# Redesigning a nanobody against a Flavobacterium lipocalin-like domain-containing protein

Target sequence: MKTLKFITLLFIAVSLWSCNDTEGAPSDGSEEVLLGTWKMTKAYGGISGTVYNIPQGEIVWTFNIQANTLTVVNNHNPDGFDGSLASGTYTYQIVDAVGESPCRKTLVIDGSDFGCFSRTDTGLTISQVHTDGLMLDFVE

Starting nanobody, numbered sequentially along the chain: QVQLVESGGGLVQPGGRLRLSCAASGFTYNPGEFQWYRQSPGTERELVAAIYVRIKLTDYGDSVKGRFTISRDNAKTTVYLEMNSLKPEDTATYYCSAVQLARQYWGRGTQVTVSS

All structures here, and all verdicts on whether binding rises, falls or holds, are computed rather than measured.

## Aspartate 59 to glycine

How should this candidate rank against the starting design in predicted binding?

Result: Far below it. The binder's Asp59, in CDR2, rests against the target's Ile47 and Ser48, hydrogen bonding to both backbones and to the serine side chain. With glycine, no reliable complex emerges, suggesting that the carboxylate anchors this target loop.

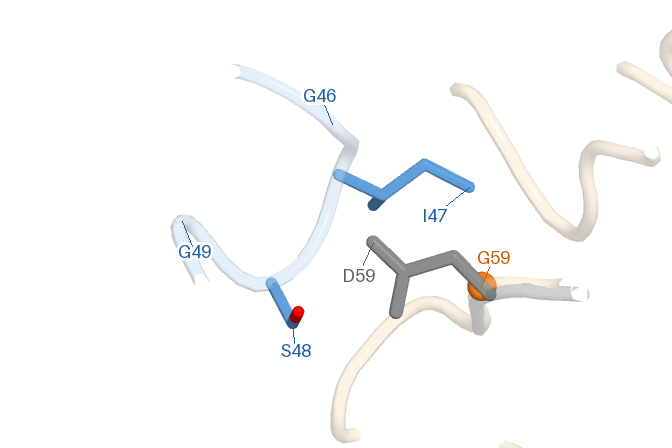
Aspartate 59 to glycine, overlaid on the earlier pose near target Ile47 and Ser48, with the old side chain gray, the new orange and the target blue. Dashes in these pictures mark polar contacts in a single prediction; only those that persist from model to model count as bonds in the text.

## Leucine 57 to serine

Assume this replacement is introduced. Is binding predicted to drop?

Result: Yes, steeply. Leu57 in CDR2 lies against the target's Tyr52 and Gly80, whereas the serine candidate finds no dependable binding position. A small polar group probably cannot cover that surface as leucine does.

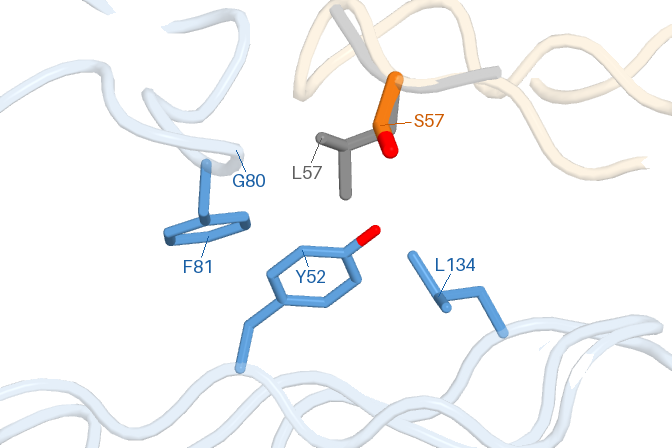
Leucine 57 to serine, overlaid on the earlier pose near target Tyr52, Gly80 and Phe81.

## Leucine 101 to tyrosine

Would this replacement make predicted binding worse or better?

Result: Much worse. Leu101 in CDR3 touches the target's Val95 and Val98, and its backbone hydrogen bonds to Val98 and Asp113. Tyrosine keeps all this and adds target Ala97, but the binder's Glu33 loses target Gln128 and Leu134, and its Ile55 loses target Phe81. The local contacts do not explain the drop, though the larger ring may disturb the fit.

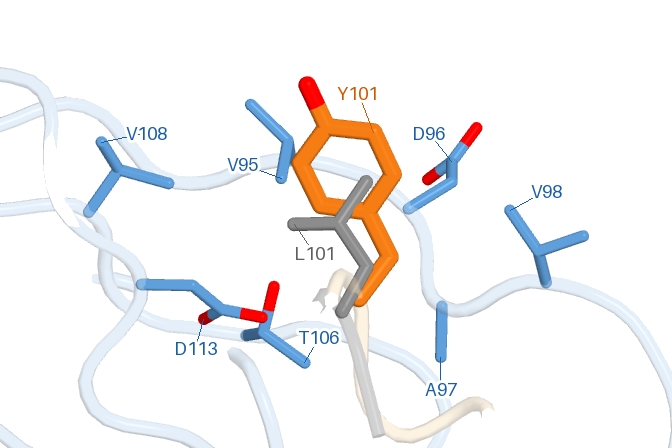
Leucine 101 to tyrosine near target Val95, Ala97, Val98 and Asp113.

## Glycine 32 to proline, valine 53 to isoleucine, arginine 54 to histidine, arginine 103 to isoleucine

Where does this candidate stand against the best design so far?

Result: About level in predicted binding, so it is set aside. Pro32 in CDR1 meets the target's Asp113 and Gln128, which glycine only grazes. In CDR2, residue 53 stays out of steady contact, while His54 trades arginine's hydrogen bond to the target's Phe114 backbone for one to Asp113. Ile103 in CDR3 extends from target Val98 to Glu100 and Ser101. Losses, including the binder's Leu101 backbone bond to target Val98, may offset these gains.

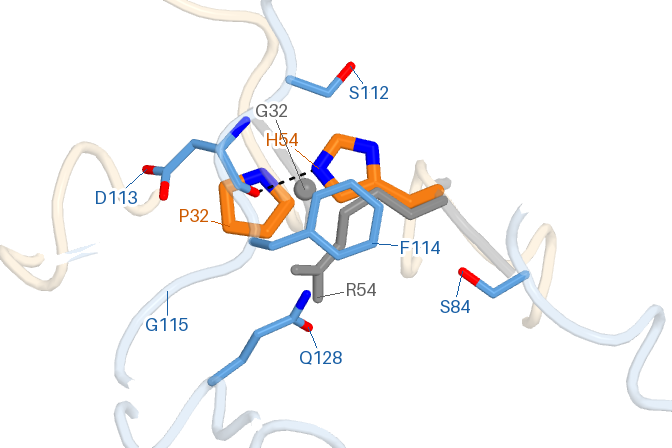
Arginine 54 to histidine and glycine 32 to proline near target Asp113, Phe114 and Gln128.

## Tyrosine 52 to valine, valine 99 to alanine, leucine 101 to phenylalanine, arginine 103 to leucine

With these replacements, is binding predicted to fall?

Result: Yes, sharply, and no trustworthy complex forms. Beforehand, the binder's Tyr52 in CDR2 touches target Leu134, its Val99 in CDR3 touches His130, and its Leu101 and Arg103 share Val98. No replacement can be singled out, although phenylalanine at 101 echoes the earlier tyrosine.

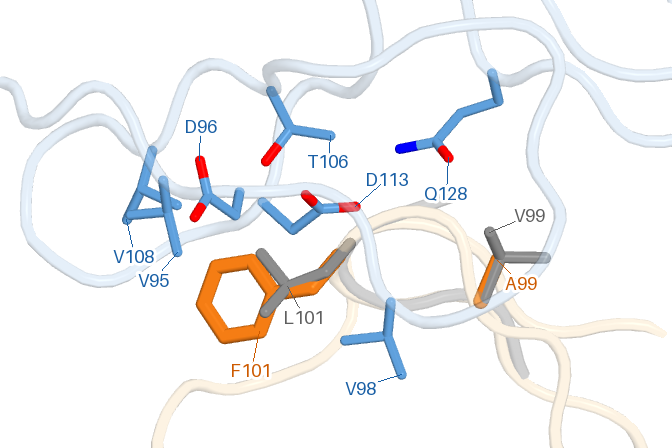
Leucine 101 to phenylalanine and valine 99 to alanine, overlaid on the earlier pose near target Val95, Val98 and Gln128.

## Alanine 102 to isoleucine

Would the modelled nanobody bind worse or better with this replacement?

Result: Far worse. Ala102 in CDR3 only brushes the target's Ala97, Ser101, Cys103, Thr106, Cys116 and Val129. Isoleucine leaves the docking uncertain, suggesting a space too tight for a branched side chain.

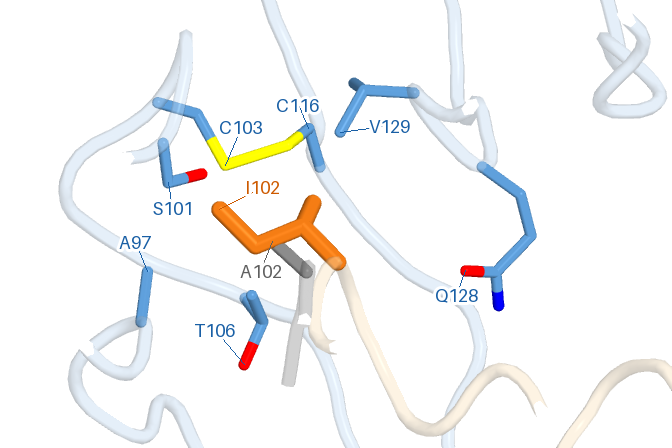
Alanine 102 to isoleucine, overlaid on the earlier pose near target Ala97, Cys103, Thr106 and Cys116.

## Arginine 54 to lysine

How should this candidate rank in predicted binding?

Result: Level with the best design so far, which stays. Lysine keeps contact with the target's Phe114, reaches Leu85 and Ser112, and forms a salt bridge with Asp110. It gives up arginine's hydrogen bond to the Phe114 backbone, and the binder's Glu33 and Leu47 lose contacts, so the exchange appears even.

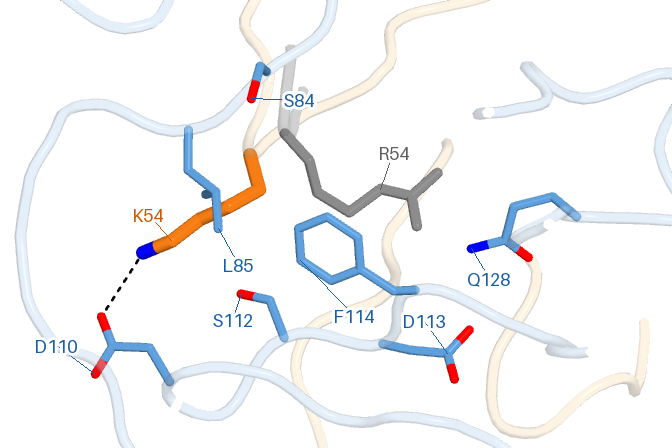
Arginine 54 to lysine near target Leu85, Asp110, Ser112 and Phe114.

## Asparagine 30 to tyrosine

Suppose this replacement is made. Is binding expected to weaken?

Result: No, it is predicted to hold, and the replacement is not kept. Residue 30 in CDR1 pairs its backbone with those of the target's Gly111 and Asp113. Tyrosine loses contact with target Ser112 but preserves the pairing, which probably matters more than the side chain.

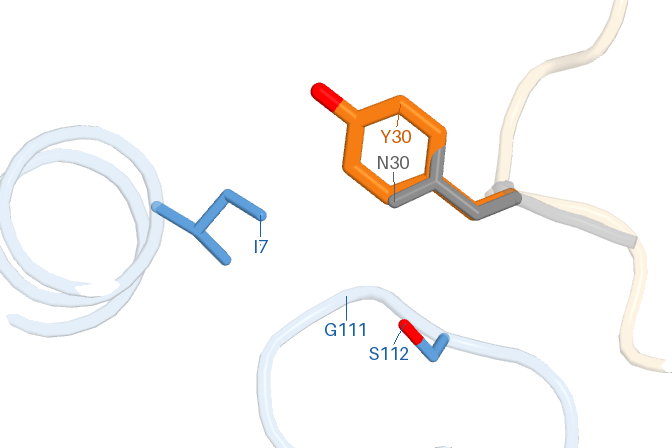
Asparagine 30 to tyrosine near target Gly111 and Ser112.

## Arginine 54 to serine

Would this replacement worsen or improve predicted binding?

Result: Improve it, and serine is carried forward. Ser54 still touches the target's Phe114, now hydrogen bonding to the Asp113 backbone and, through its own backbone, to Ser84. The binder's Tyr52, Ile55 and Lys56 gain contacts with target Asp132, Phe114 and Ser84 respectively, although its Glu33 and Leu57 lose some. A short side chain may let CDR2 settle closer.

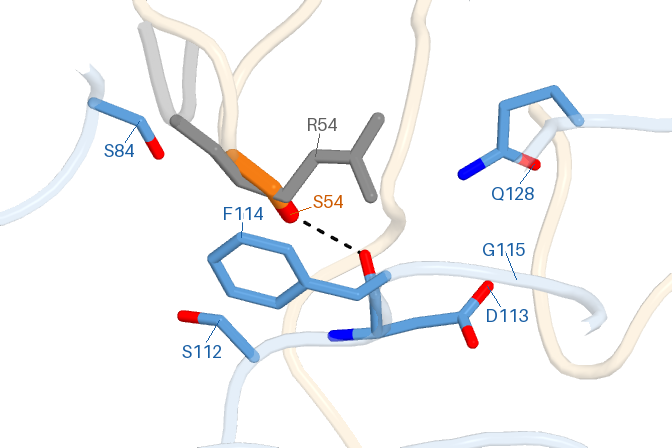
Arginine 54 to serine near target Ser84, Asp113 and Phe114.

## Tyrosine 52 to arginine, serine 54 to aspartate, leucine 101 to alanine, alanine 102 to isoleucine

How does this candidate compare with the best design so far?

Result: Its predicted binding is far weaker, with no convincing pose. The replacements remove the binder's Tyr52 ring from target Gly133 and Leu134, put a negative charge near target Asp113, and shorten residue 101 beside the target's valines. Isoleucine 102, already damaging alone, could be enough to explain the loss.

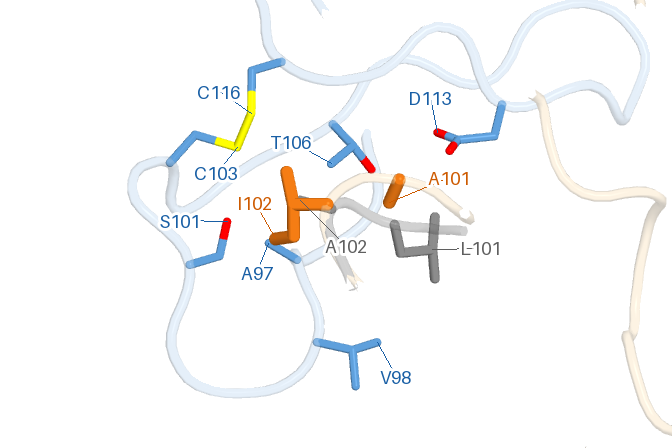
Alanine 102 to isoleucine and leucine 101 to alanine, overlaid on the earlier pose near target Ala97, Val98 and Thr106.

## Lysine 56 to arginine

Assume this replacement is introduced. Does predicted binding drop?

Result: No, it stays level, and lysine remains. Both CDR2 side chains touch the target's Ser84 and form a salt bridge with Asp82, though arginine lacks the hydrogen bond to the Ser84 backbone. Either positive group seems to suit this acidic spot.

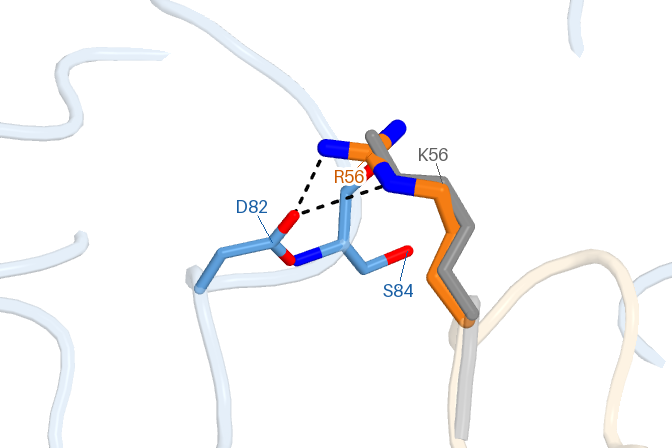
Lysine 56 to arginine near target Asp82 and Ser84, with the old binder overlaid on the new pose.

## Tyrosine 29 to serine, glycine 32 to glutamine, valine 99 to leucine, alanine 102 to leucine

Would these replacements leave modelled binding worse or better?

Result: Much worse. Tyr29 in CDR1 covers the target's Val95, Val108 and Gly111, while serine merely skims Gly111. Gln32 gains target Asp113 and Phe114, Leu99 shifts from target His130 to Val129, and Leu102 presses against target Ala97, Ser101, Thr106 and Cys116. Losing the ring and crowding position 102 are both plausible causes, but neither is isolated.

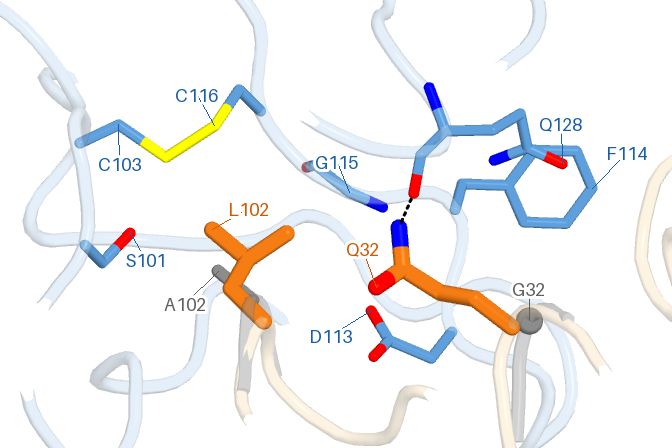
Alanine 102 to leucine and glycine 32 to glutamine near target Ser101, Asp113, Phe114 and Cys116.

## Tyrosine 29 to asparagine, glutamate 33 to tyrosine, serine 54 to leucine, leucine 101 to glutamine

Where should this candidate rank in predicted binding?

Result: Below the best design so far. Asn29 retains only target Val108. Tyr33 in CDR1 exchanges glutamate's hydrogen bond to target His130 for bonds to Thr131, and Gln101 adds one to the target's Asp96 backbone. Leu54 loses serine's hydrogen bonds, and the salt bridge from binder Lys56 to target Asp82 disappears. The new polar contacts apparently fail to cover the combined losses.

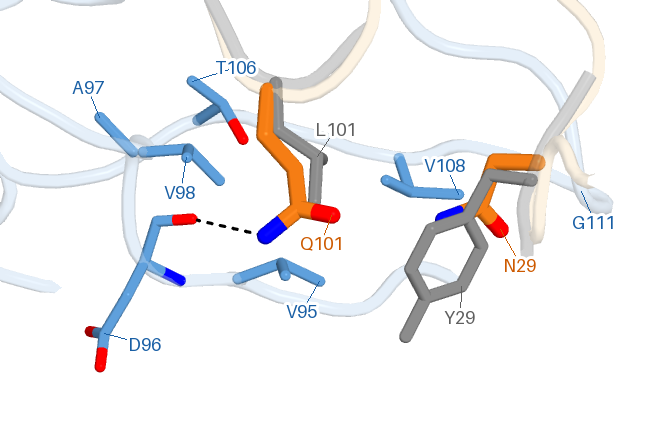
Leucine 101 to glutamine and tyrosine 29 to asparagine near target Val95, Asp96, Val98 and Val108.

## Glycine 32 to asparagine, serine 54 to alanine, isoleucine 55 to leucine, valine 99 to threonine

With these replacements, is binding predicted to decline?

Result: No, it is predicted to rise, and all four are carried forward. Where glycine hardly reaches, Asn32 hydrogen bonds to the target's Gln128 and the backbones of Asp113 and Phe114. Ala54 loses the bond to target Asp113 but keeps Ser84 and Phe114. Leu55 retains target Phe81, Leu134 and Leu136 while releasing Phe114, and Thr99 moves from target His130 to Gln128. The asparagine's bonds are a tempting explanation, but the credit belongs to the set.

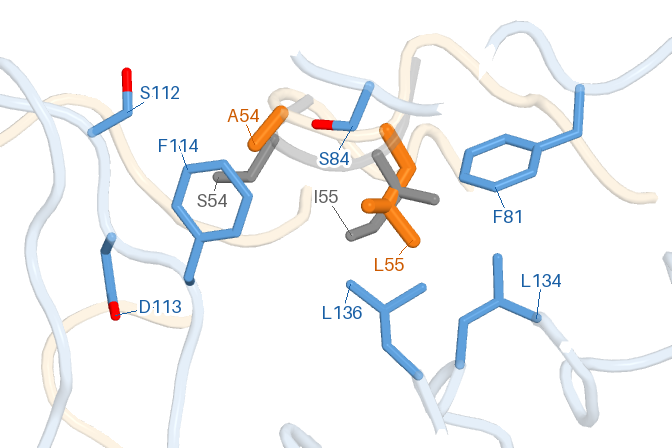
Isoleucine 55 to leucine and serine 54 to alanine near target Phe81, Ser84, Phe114 and Leu134.

## Tyrosine 29 to threonine, leucine 57 to glutamate, arginine 103 to lysine, tyrosine 105 to histidine

Would this candidate be expected to bind worse or better?

Result: Far worse. Thr29 scarcely reaches the patch that tyrosine covers. Glu57 gives up the target's Tyr52 and Leu134 and, despite hydrogen bonding to the backbone of target Asp82, brings like charges together there. In CDR3, Lys103 loosens and His105 loses contact with target Val98. Lost hydrophobic contact and charge repulsion may both contribute.

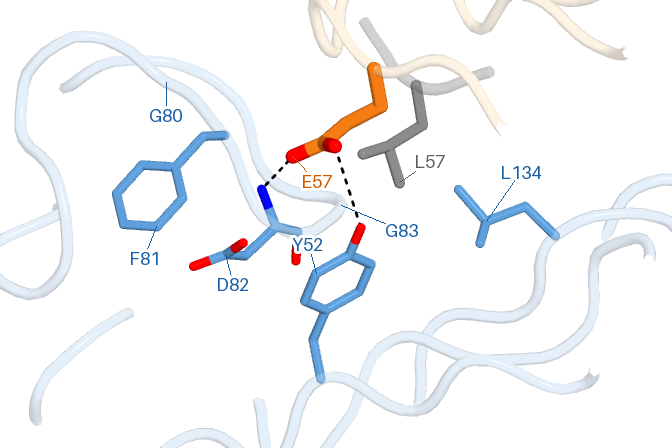
Leucine 57 to glutamate near target Tyr52, Phe81, Asp82 and Leu134.

## Alanine 50 to leucine, alanine 54 to glutamine, leucine 101 to tyrosine, alanine 102 to threonine

How should this candidate rank against the best design so far?

Result: Far below it in predicted binding, with no credible complex. Every replacement adds bulk: at 50 in CDR2 beside target Ile47, at 54 against target Phe114, at 101 by the target's valines, and at 102, whose backbone now bonds to target His130. Crowding is plausible, and tyrosine 101 is already costly alone.

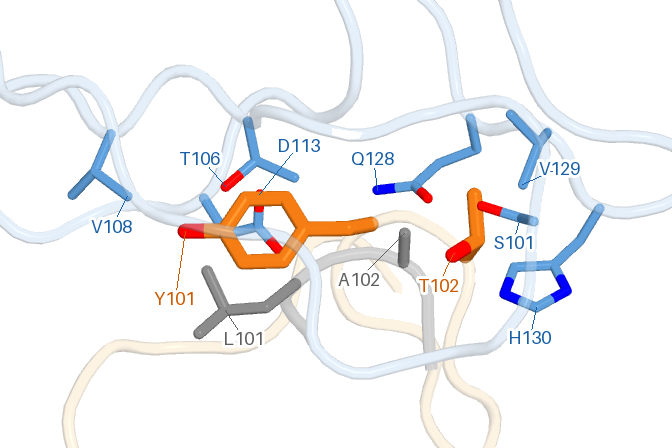
Leucine 101 to tyrosine and alanine 102 to threonine, overlaid on the earlier pose near target Thr106, Asp113 and His130.

## Asparagine 32 to tyrosine, leucine 55 to tryptophan, glutamine 100 to asparagine, leucine 101 to histidine

Suppose these replacements are made. Is binding predicted to drop?

Result: Yes, heavily. Tyr32 stays against the target's Asp113 and Gln128 without asparagine's hydrogen bonds. Trp55 loses target Phe81 and Leu136, and residue 100 in CDR3 remains marginal. His101 hydrogen bonds to target Asp113 but loses Val95 and the backbone pairing with Val98. The rings may fit poorly, though their effects cannot be separated.

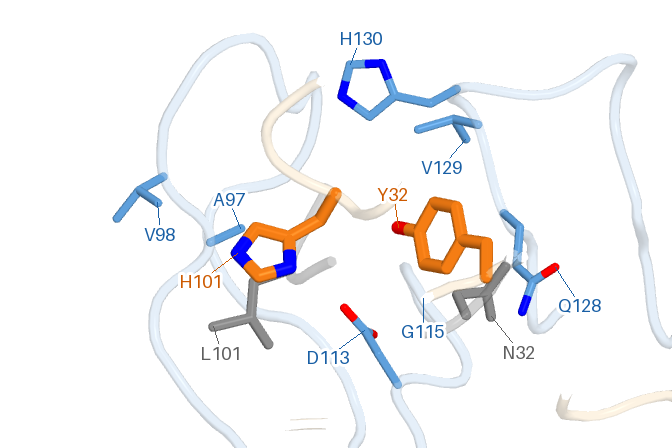
Leucine 101 to histidine and asparagine 32 to tyrosine near target Val98, Asp113, Gln128 and His130.

## Asparagine 32 to leucine

Would this replacement make predicted binding worse or better?

Result: Neither, so asparagine stays. Leucine forfeits the hydrogen bonds but nestles against the target's Asp113, Phe114, Gly115 and Gln128. Filling this space may matter as much as bonding within it.

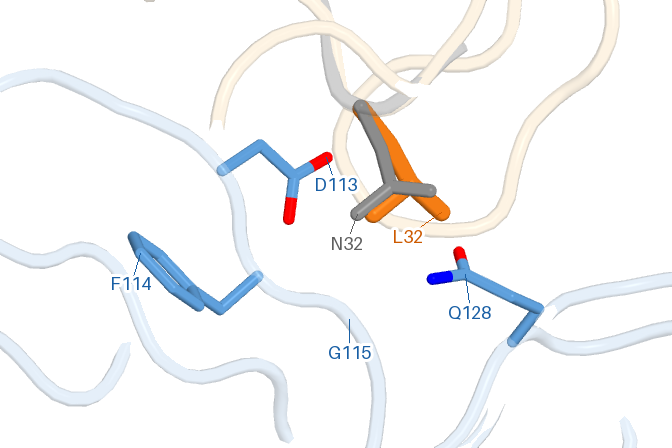
Asparagine 32 to leucine near target Asp113, Phe114, Gly115 and Gln128.

## What this target wants from a binder

The overall best design carries glycine 32 to asparagine, arginine 54 to alanine (by way of serine), isoleucine 55 to leucine and valine 99 to threonine. It is predicted to bind far better than the start, with a confidently modelled interface.

Final sequence: QVQLVESGGGLVQPGGRLRLSCAASGFTYNPNEFQWYRQSPGTERELVAAIYVALKLTDYGDSVKGRFTISRDNAKTTVYLEMNSLKPEDTATYYCSATQLARQYWGRGTQVTVSS

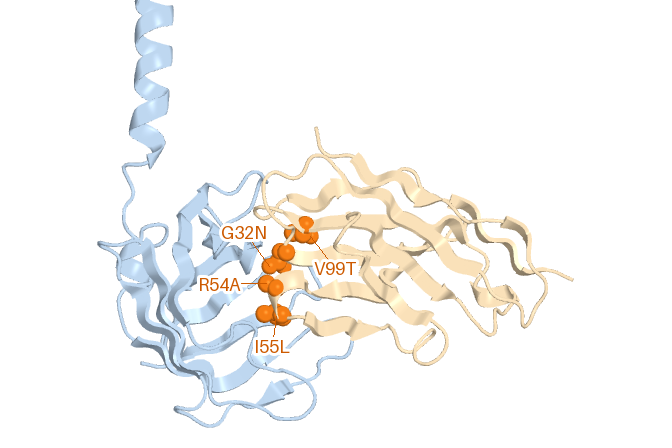
The final complex, with the target pale blue, the binder pale orange and side chains that differ from the start as orange spheres.

The predictions favor keeping the binder's Asp59 for hydrogen bonds to target Ile47 and Ser48, Leu57 against target Tyr52, Phe81 and Leu134, Leu101 against target Val95 and Val98, and a small alanine at 102. A single replacement at each of these positions is very costly. Tyr29 over the target's valines, and the binder's Tyr52 and Leu55 around target Leu134, also look useful, though they are only tested in combinations.

Binder position 54, beside target Phe114, does best small and uncharged. Position 56 accepts lysine or arginine opposite target Asp82, position 32 accepts asparagine or leucine beside target Asp113 and Gln128, and position 30 seems to work mainly through its backbone.

The predictions disfavor removing the carboxylate at binder position 59, a small polar or acidic residue at 57, an aromatic ring at 101 and added bulk at 102.